# Side-chain replacements in a minibinder against a Pseudomonas DUF4399 protein

The target is a DUF4399 domain-containing protein from Pseudomonas.

Target sequence: MTRIAVFCLLWLTALPASAEPYTQLRLQGVPDHGALRANNGSFTVQVVLAPALQPHHRLRLLLDDQAYGAPSRGPELPLVAIERGQHRLAVQILDGERVLQQSAQITFTLLRAHRR

Starting binder sequence: DEEDYEAVREFARGVDPGVYPFVAVLVNKNDPDDLRLAPLSELDPRYRDILDEFRAAVDSGDYELGIISVAYLLQ

The predicted pose of the binder on its target:
Amino acid sequence: MTRIAVFCLLWLTALPASAEPYTQLRLQGVPDHGALRANNGSFTVQVVLAPALQPHHRLRLLLDDQAYGAPSRGPELPLVAIERGQHRLAVQILDGERVLQQSAQITFTLLRAHRR
Amino acid sequence: DEEDYEAVREFARGVDPGVYPFVAVLVNKNDPDDLRLAPLSELDPRYRDILDEFRAAVDSGDYELGIISVAYLLQ
């Protein structure tokens, strides 16, 4: 009885693994689970990726689960006049209209301006 | 800076010291609107990356880095 179950489990482990074209894809410049003060809510993030971005691929930010800005080559992506409070941020690799890969989502708080 | 200290304390109130015992604080010496706070734990796989990024900022000459106990901030 239990021998058949083991064979079926081994069959399930033969499912194809997902292949992602980039072994490294993450954001830098904004601390995950952290906080940031930035002049007028404006700052840049850097995309860390490996291997180098293929010529026909583009980068696109997701801010609060929505596409932010136009796709571009990066590696620096601007954010302008972002509202204070908690935000979620990720970056996608695009091939035309297709999303090939997405970074882990980070969360951060954009702090109120220095009062001085 | 008193306002920066208050911002760090406010941040620390939302941090679980059992998960993140410390806060890294990156202060821009010439821009009071440039402050970065990161929760730190040696058990976090991003620990080295966070510190490497913050140290590079200090090496540029424009930033100072402080590392402060969450427990101390909340007393």
């Amino acid at each position: 009885m239990t021998r058949i179950a083991v064979f079926c489990l081994l069959w399930l482990t033969a499912l194809p693994a997902s292949a992602e074209p980039y072994t490294q894809l993450r954001l830098q410049g904004v601390p995950d689970h952290g906080a940031l003060r930035a002049n007028n809510g404006s700052f840049t993030v850097q995309v860390v990726l490996a291997p180098a971005l293929q010529p026909h691929h583009r980068l696109r930010l997701l801010l609060d689960d929505q596409a932010y800005g136009a796709p571009s080559r990066g590696p620096e992506l601007p954010l302008v006049a972002i509202e204070r409070g908690q935000h979620r941020l990720a970056v996608q690799i695009l091939d035309g209209e297709r999303v090939l890969q997405q970074s882990a989502q980070i969360t951060f708080t954009l702090l109120r301006a220095h009062r001085r | 800076d008193e306002e920066d200290y208050e911002a760090v304390r406010e941040f620390a109130r939302g941090v679980d010291p059992g998960v993140y015992p410390f806060v890294a604080v990156l202060v821009n010496k010439n821009d009071p609107d440039d402050l970065r706070l990161a929760p730190l734990s040696e058990l976090d796989p991003r620990y080295r990356d966070i510190l490497d990024e913050f140290r590079a900022a200090v090496d540029s000459g424009d930033y100072e880095l402080g590392i402060i106990s969450v427990a101390y901030l909340l007393q």

Every structure here is computed, and every statement about binding is drawn from those models without any measurement.

## The binder's second strand and first helix

The first mutant combines F11L and L35Y. In the starting design, which is the initial template, binder F11 rests against target G34 and A35, while binder L35 lies against target R37 and shares a backbone hydrogen bond with it. The pair is predicted to weaken binding greatly. No reliable bound arrangement emerges, so neither new contacts nor the share of each replacement can be established.

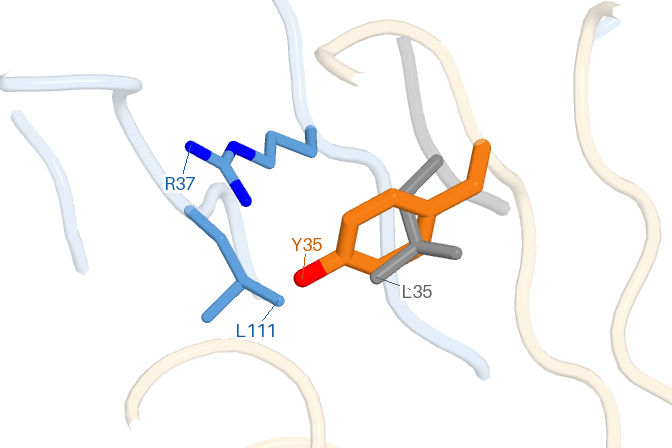
Binder L35Y is shown near target R37 and L111, with the old side chain in gray, the new one in orange and target residues in blue. Only one of the repeated predictions is pictured each time, with dashes for its possible hydrogen bonds; the description keeps to bonds found in a majority of the models.

D1S and L35A alter the binder's N-terminal residue, which hydrogen bonds to target H114, and the leucine beside target R37. This mutant is predicted to bind much more weakly, and its placement on the target is uncertain. Alanine may offer too little surface to the arginine, although D1S could also contribute.

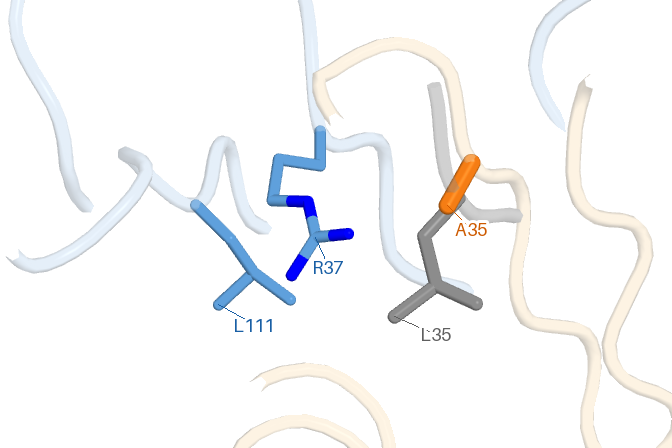
Binder L35A is shown with target R37 and L111.

The next mutant carries E3R and P39L. Binder E3 lies against target H114 and R115 and hydrogen bonds to the backbone of R115 and R116, while binder P39 touches target H33. Predicted binding weakens sharply, with no dependable model of the complex. Charge repulsion is a plausible cause, since E3R brings a positive side chain to an arginine-rich stretch, but its effect is not separated from that of P39L.

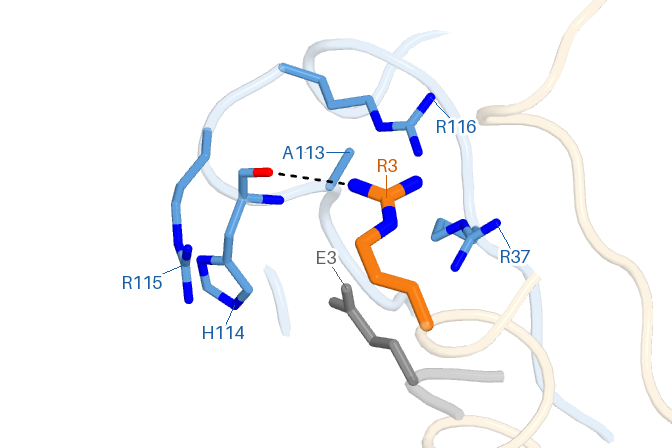
Binder E3R is shown with target R37 and residues A113 to R116.

D33E and L37F change residues that both pair with the target's backbone. Binder D33 pairs with target A38, touches N39 and hydrogen bonds to the H114 backbone, and binder L37 pairs with and rests on target A35. The replacements are predicted to weaken binding greatly. F37 keeps the leucine's contacts and reaches target L111. E33 touches target N39 and A113 and bonds through its backbone to R37, but the bonds to target A38 and H114 disappear. Binder P32 also leaves target H114, and binder E3 loses target R116. The longer acid may displace the binder's loop, though the bulkier F37 could play a part.

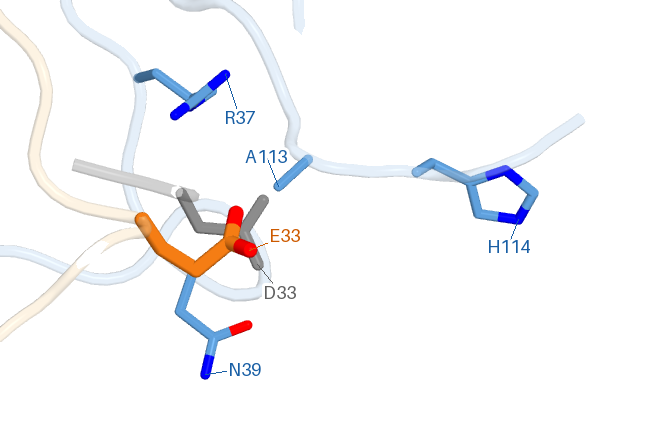
Binder D33E is shown with target R37, N39, A113 and H114.

L35Q alone puts a polar amide in place of the leucine lying against target R37. The mutant is predicted to bind far more weakly and cannot be placed reliably on the target. Glutamine can make the same backbone bonds as leucine, so the result suggests that the nonpolar side chain itself matters.

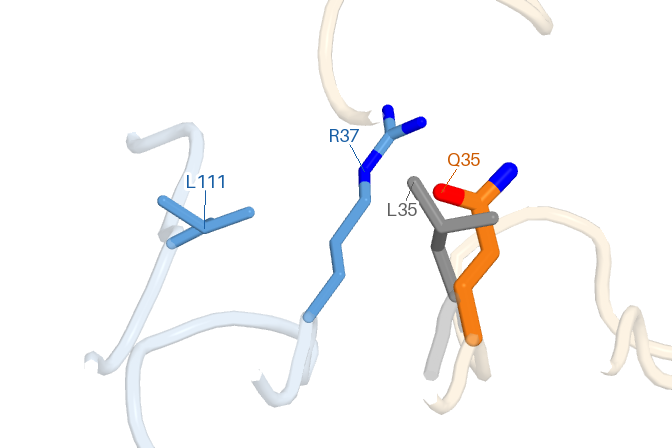
Binder L35Q is shown with target R37 and L111.

## The first strand, second helix and contact loop

V27K replaces a valine in the binder's first strand that has no persistent contact with the target. It is predicted to strengthen binding, and the mutant becomes the template. The lysine makes no lasting contact either, and binder E3 loses its bond to the target R116 backbone. The contacts do not explain the gain.

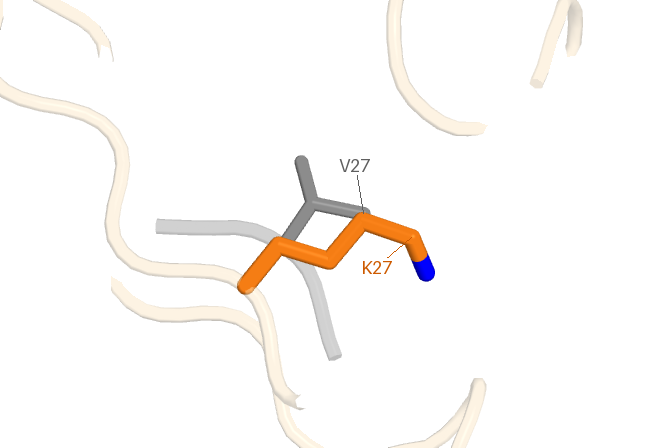
Binder V27K is shown, with no target residue near enough to draw.

E53G removes a second-helix side chain that lies against target Q28 and hydrogen bonds to the backbone of G29. The mutant is predicted to bind more weakly than the template. Glycine keeps neither contact. The binder's loop also changes, as P32 and D33 lose target H114 and D33 trades its backbone bond with target A38 for one with R37. Both the missing side chain and glycine's tendency to loosen helices may contribute.

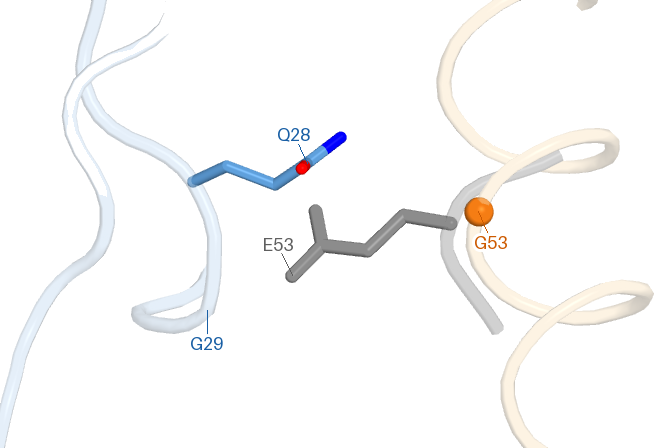
Binder E53G is shown with target Q28 and G29.

P32D, D49Q and E53Q come together. Binder P32 touches target H114 and bonds through its backbone to R37, binder D49 only grazes target R26, and binder E53 engages target Q28 and G29. The combination is predicted to weaken binding. The new residues at 32 and 49 retain the old contacts, while Q53 stays against target Q28 but loses the bond to G29. E53G loses that bond too, which suggests it is useful, although the other replacements may have costs of their own.

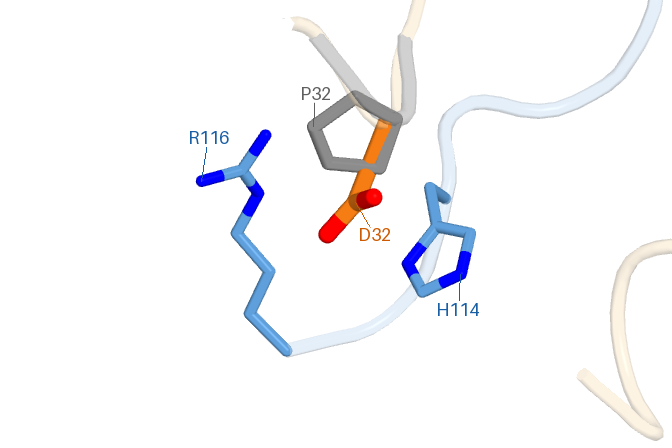
Binder P32D is shown with target H114 and R116.

## The surface around target R37 and the C-terminal tail

A mutant with E3G, D34Y and L35Y changes the glutamate that meets target H114 and R115, an aspartate that just brushes target R37, and the leucine against that same arginine. It is predicted to bind much more weakly, and the model settles on no trustworthy complex. L35Y, shared with the first mutant, is a likely contributor, as is the loss of acidic groups near a basic surface.

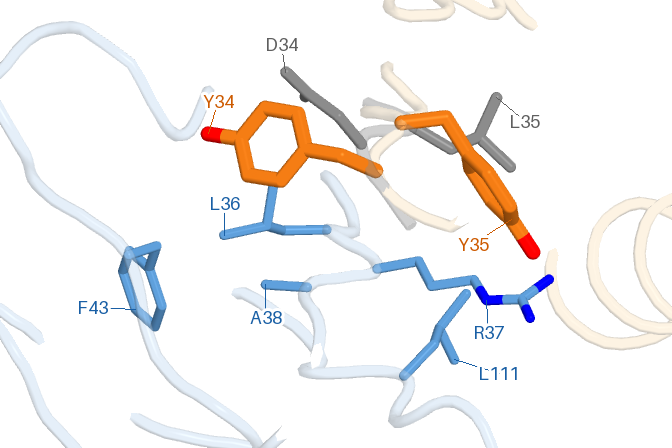
Binder L35Y and D34Y are shown with target L36, R37, A38, F43 and L111.

E3D shortens the acid lying against target H114 and R115, and the accompanying I50T changes a second-helix residue with no lasting target contact. Tighter binding is predicted, and both replacements enter the template. D3 keeps the glutamate's contacts, including the bond to the target R115 backbone, and adds salt bridges to target R37 and R112. Binder D1 now also rests against target H114. The shorter side chain probably positions its charge better between the arginines, although a contribution from I50T cannot be excluded.

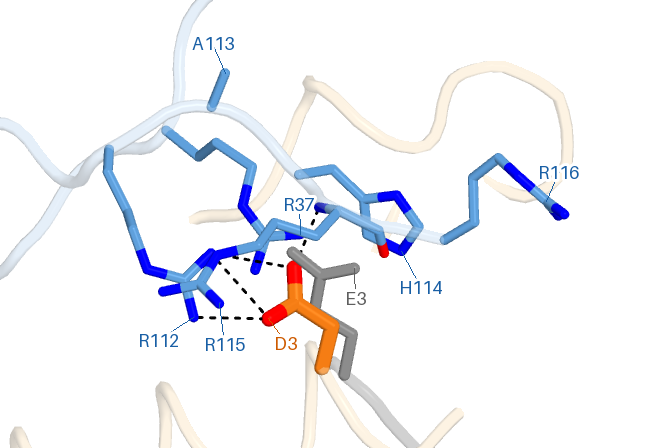
Binder E3D is shown with target R37 and residues R112 to R116.

L35A, now on its own, trims the side chain lying against target R37 to a methyl group. It is predicted to weaken binding greatly. The backbone pairing survives, but the side-chain contact is gone, binder D3 loses its salt bridges and binder D1 no longer rests on target H114. A new bond from binder R36 to the target G29 backbone does not compensate. Leucine may hold the target arginine where D3 can reach it.

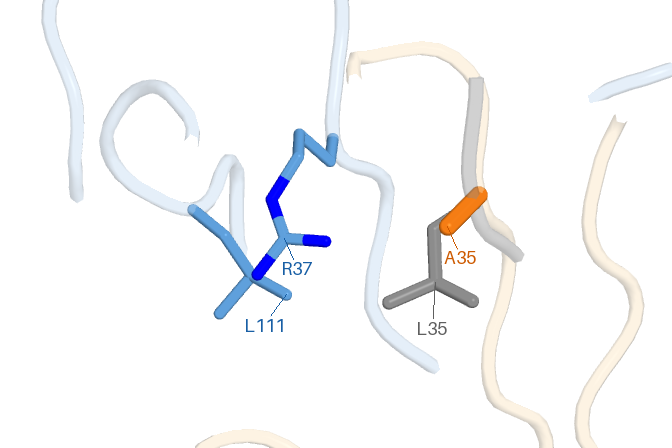
Binder L35A is shown beside target R37 and L111.

L35Y alone substitutes an aromatic ring for the same leucine at target R37. This mutant is predicted to bind far more weakly. Tyrosine keeps the leucine's contacts and also reaches target L111, and binder R36 again bonds to target G29. However, binder D3 loses its salt bridge to target R37, and binder D1 loses target H114. The position appears to need a particular shape, since extra contact there comes with losses nearby.

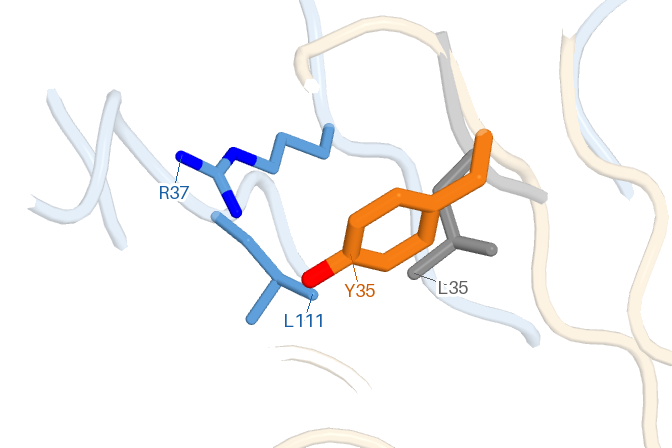
Binder L35Y is shown beside target R37 and L111.

V8A, D34W and S69P affect the binder's first helix, second strand and third strand, respectively. V8 and S69 have no sustained contact with the target, and D34 only skims target R37. The mutant is predicted to bind more tightly and becomes the template. The new residues add no direct contact, and even the tryptophan merely brushes the arginine. Binder R36, however, gains hydrogen bonds to the backbone of target G29 and R37. An indirect adjustment of the strand is possible, but no single replacement can be credited.

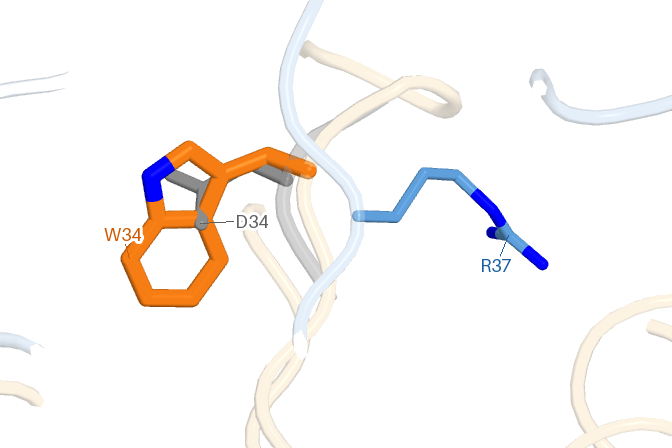
Binder D34W is shown with target R37.

## The second strand and the target loop around P31

A7L, L37M and A38R are introduced together. Binder A7 is in marginal contact with target R37 and L111, binder L37 pairs with and rests on target A35, and binder A38 touches target P31. Predicted binding is much weaker. L7 now presses against target R37, and R38 keeps target P31 while adding a bond to the D32 backbone. M37 retains only its backbone pairing. Binder D3 loses its salt bridge to target R37 and binder D1 loses target H114, as with L35Y. Crowding of the arginine by L7 is one possible cause, and poorer packing by methionine is another.

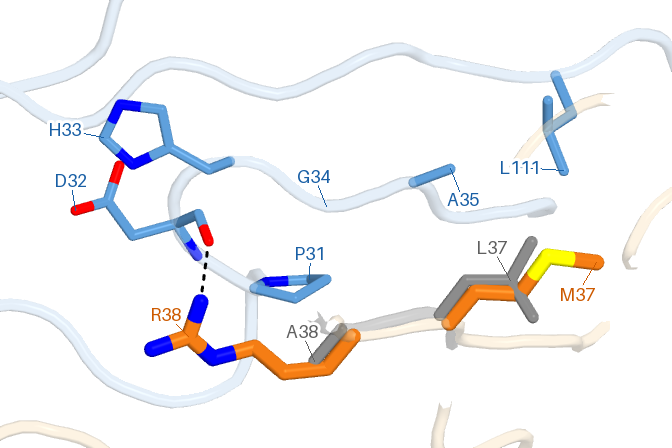
Binder L37M and A38R are shown with target residues P31 to A35 and L111.

The next mutant combines R36M, L37M and P39R. Binder R36 lies against target L36 and bonds to the backbone of target G29 and R37, while binder L37 and P39 rest on target A35 and H33, respectively. These replacements are predicted to weaken binding. M36 touches target P31 and L36 but lacks the arginine's hydrogen bonds. M37 keeps the leucine's contacts, and R39 exchanges packing against target H33 for a bond to its backbone. Binder D33 gains contacts with target R37 and H114, whereas binder D1 and P32 stop resting on that histidine and binder F11 leaves target H33. The lost R36 bonds may account for part of the decline.

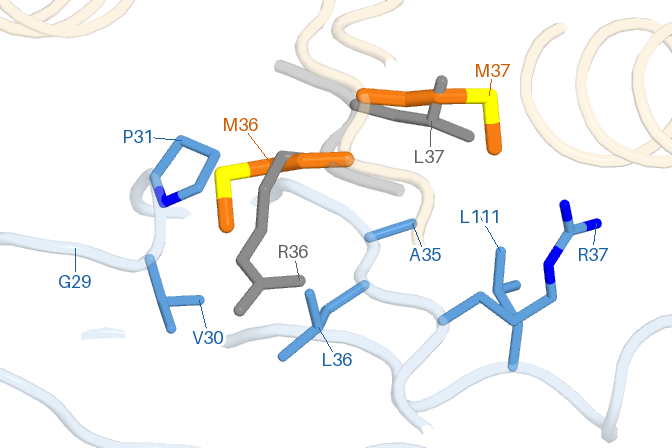
Binder R36M and L37M are shown with target residues including G29, P31, A35, L36 and R37.

## The first helix and the paired strand

D3S, F11Y and D49N alter both contacting helices. Binder D3 bridges target R37 and R112 and engages H114 and R115, binder F11 covers target H33 to A35, and binder D49 now rests against target R26. The mutant is predicted to bind more weakly. S3 keeps only the contact with target H114, and binder D33 loses its bond to that residue's backbone. Y11 stays on target G34 and A35 and bonds to the H33 backbone, while N49 still touches target R26. Loss of the salt bridges is the likeliest cause, though it is not tested alone.

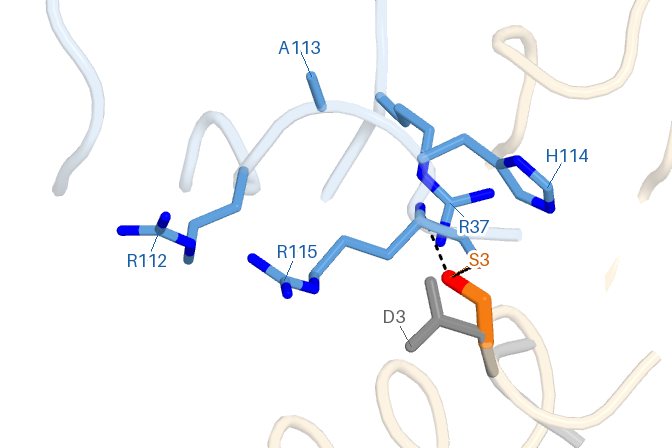
Binder D3S is shown with target R37 and residues R112 to R115.

P32D and L35V replace the loop proline that touches target H114 and the leucine against target R37, both of which bond to that arginine through their backbones. A large loss of binding strength is predicted, and no bound position can be assigned with confidence. Valine is nonpolar and suits strands, but it may be too short to support the arginine. P32D also appears in an earlier mutant with weaker predicted binding and may add to the effect.

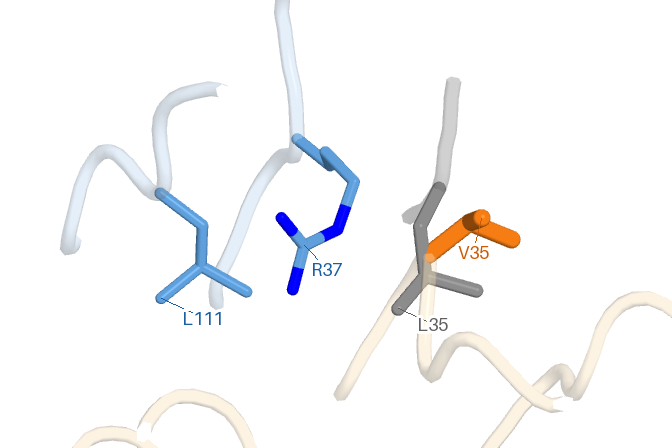
Binder L35V is shown with target R37 and L111.

F11Y and L35A add a hydroxyl to the ring covering target H33 to A35 and shorten the side chain at target R37. The mutant is predicted to bind far more weakly, and its complex is too uncertain for contacts to be read. L35A alone causes a large predicted loss in the preceding template, so it probably suffices to explain this one.

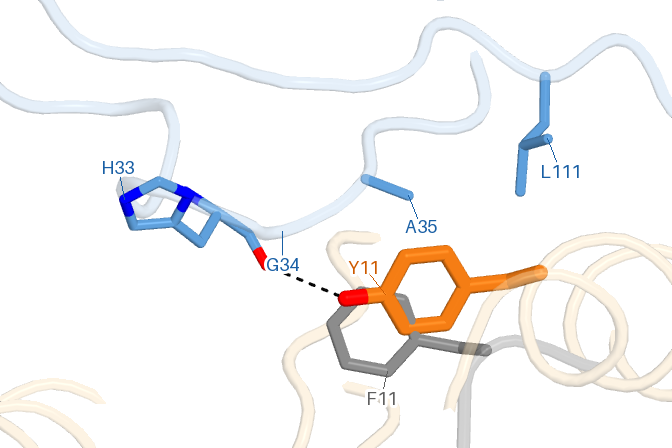
Binder F11Y is shown with target H33, G34, A35 and L111.

## The interface as a whole

The best design is the template carrying E3D, V8A, V27K, D34W, I50T and S69P. It is predicted to bind much more tightly than the starting design, and its interface is modelled with confidence.

Final binder sequence: DEDDYEAAREFARGVDPGVYPFVAVLKNKNDPDWLRLAPLSELDPRYRDTLDEFRAAVDSGDYELGIIPVAYLLQ

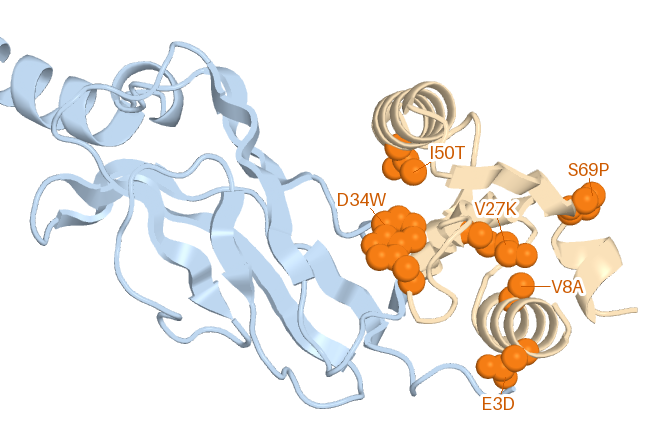
The final complex is shown with the target in pale blue, the binder in pale orange and the side chains that differ from the start as orange spheres.

The predictions favor a binder strand whose positions 35 and 37 pair with the backbone of target R37 and A35. Leucine at binder position 35 is the clearest preference. Alanine, glutamine and tyrosine each cause a large predicted loss on their own, as does valine alongside P32D, which points to a need for a nonpolar side chain of leucine's reach and shape. Nearby, the models favor acidic binder residues, with D3 bridging target R37 and R112, D4 meeting R37 and D1 holding H114. Mutants that remove or reverse the charge at position 3 all fare worse, although each carries other replacements.

With less certainty, the predictions favor keeping binder P32 and D33 in the loop, nonpolar F11, L37 and P39 against target H33 to A35, and a small residue at binder position 38. They also favor R36 and E53, whose side chains can hydrogen bond to the target's backbone. They disfavor glycine at position 53 and added bulk that comes at the expense of the contacts with target R37 and H114. Apart from E3D, the retained replacements lie at positions with little or no target contact, so the models favor preserving the central contacts while varying the residues around them.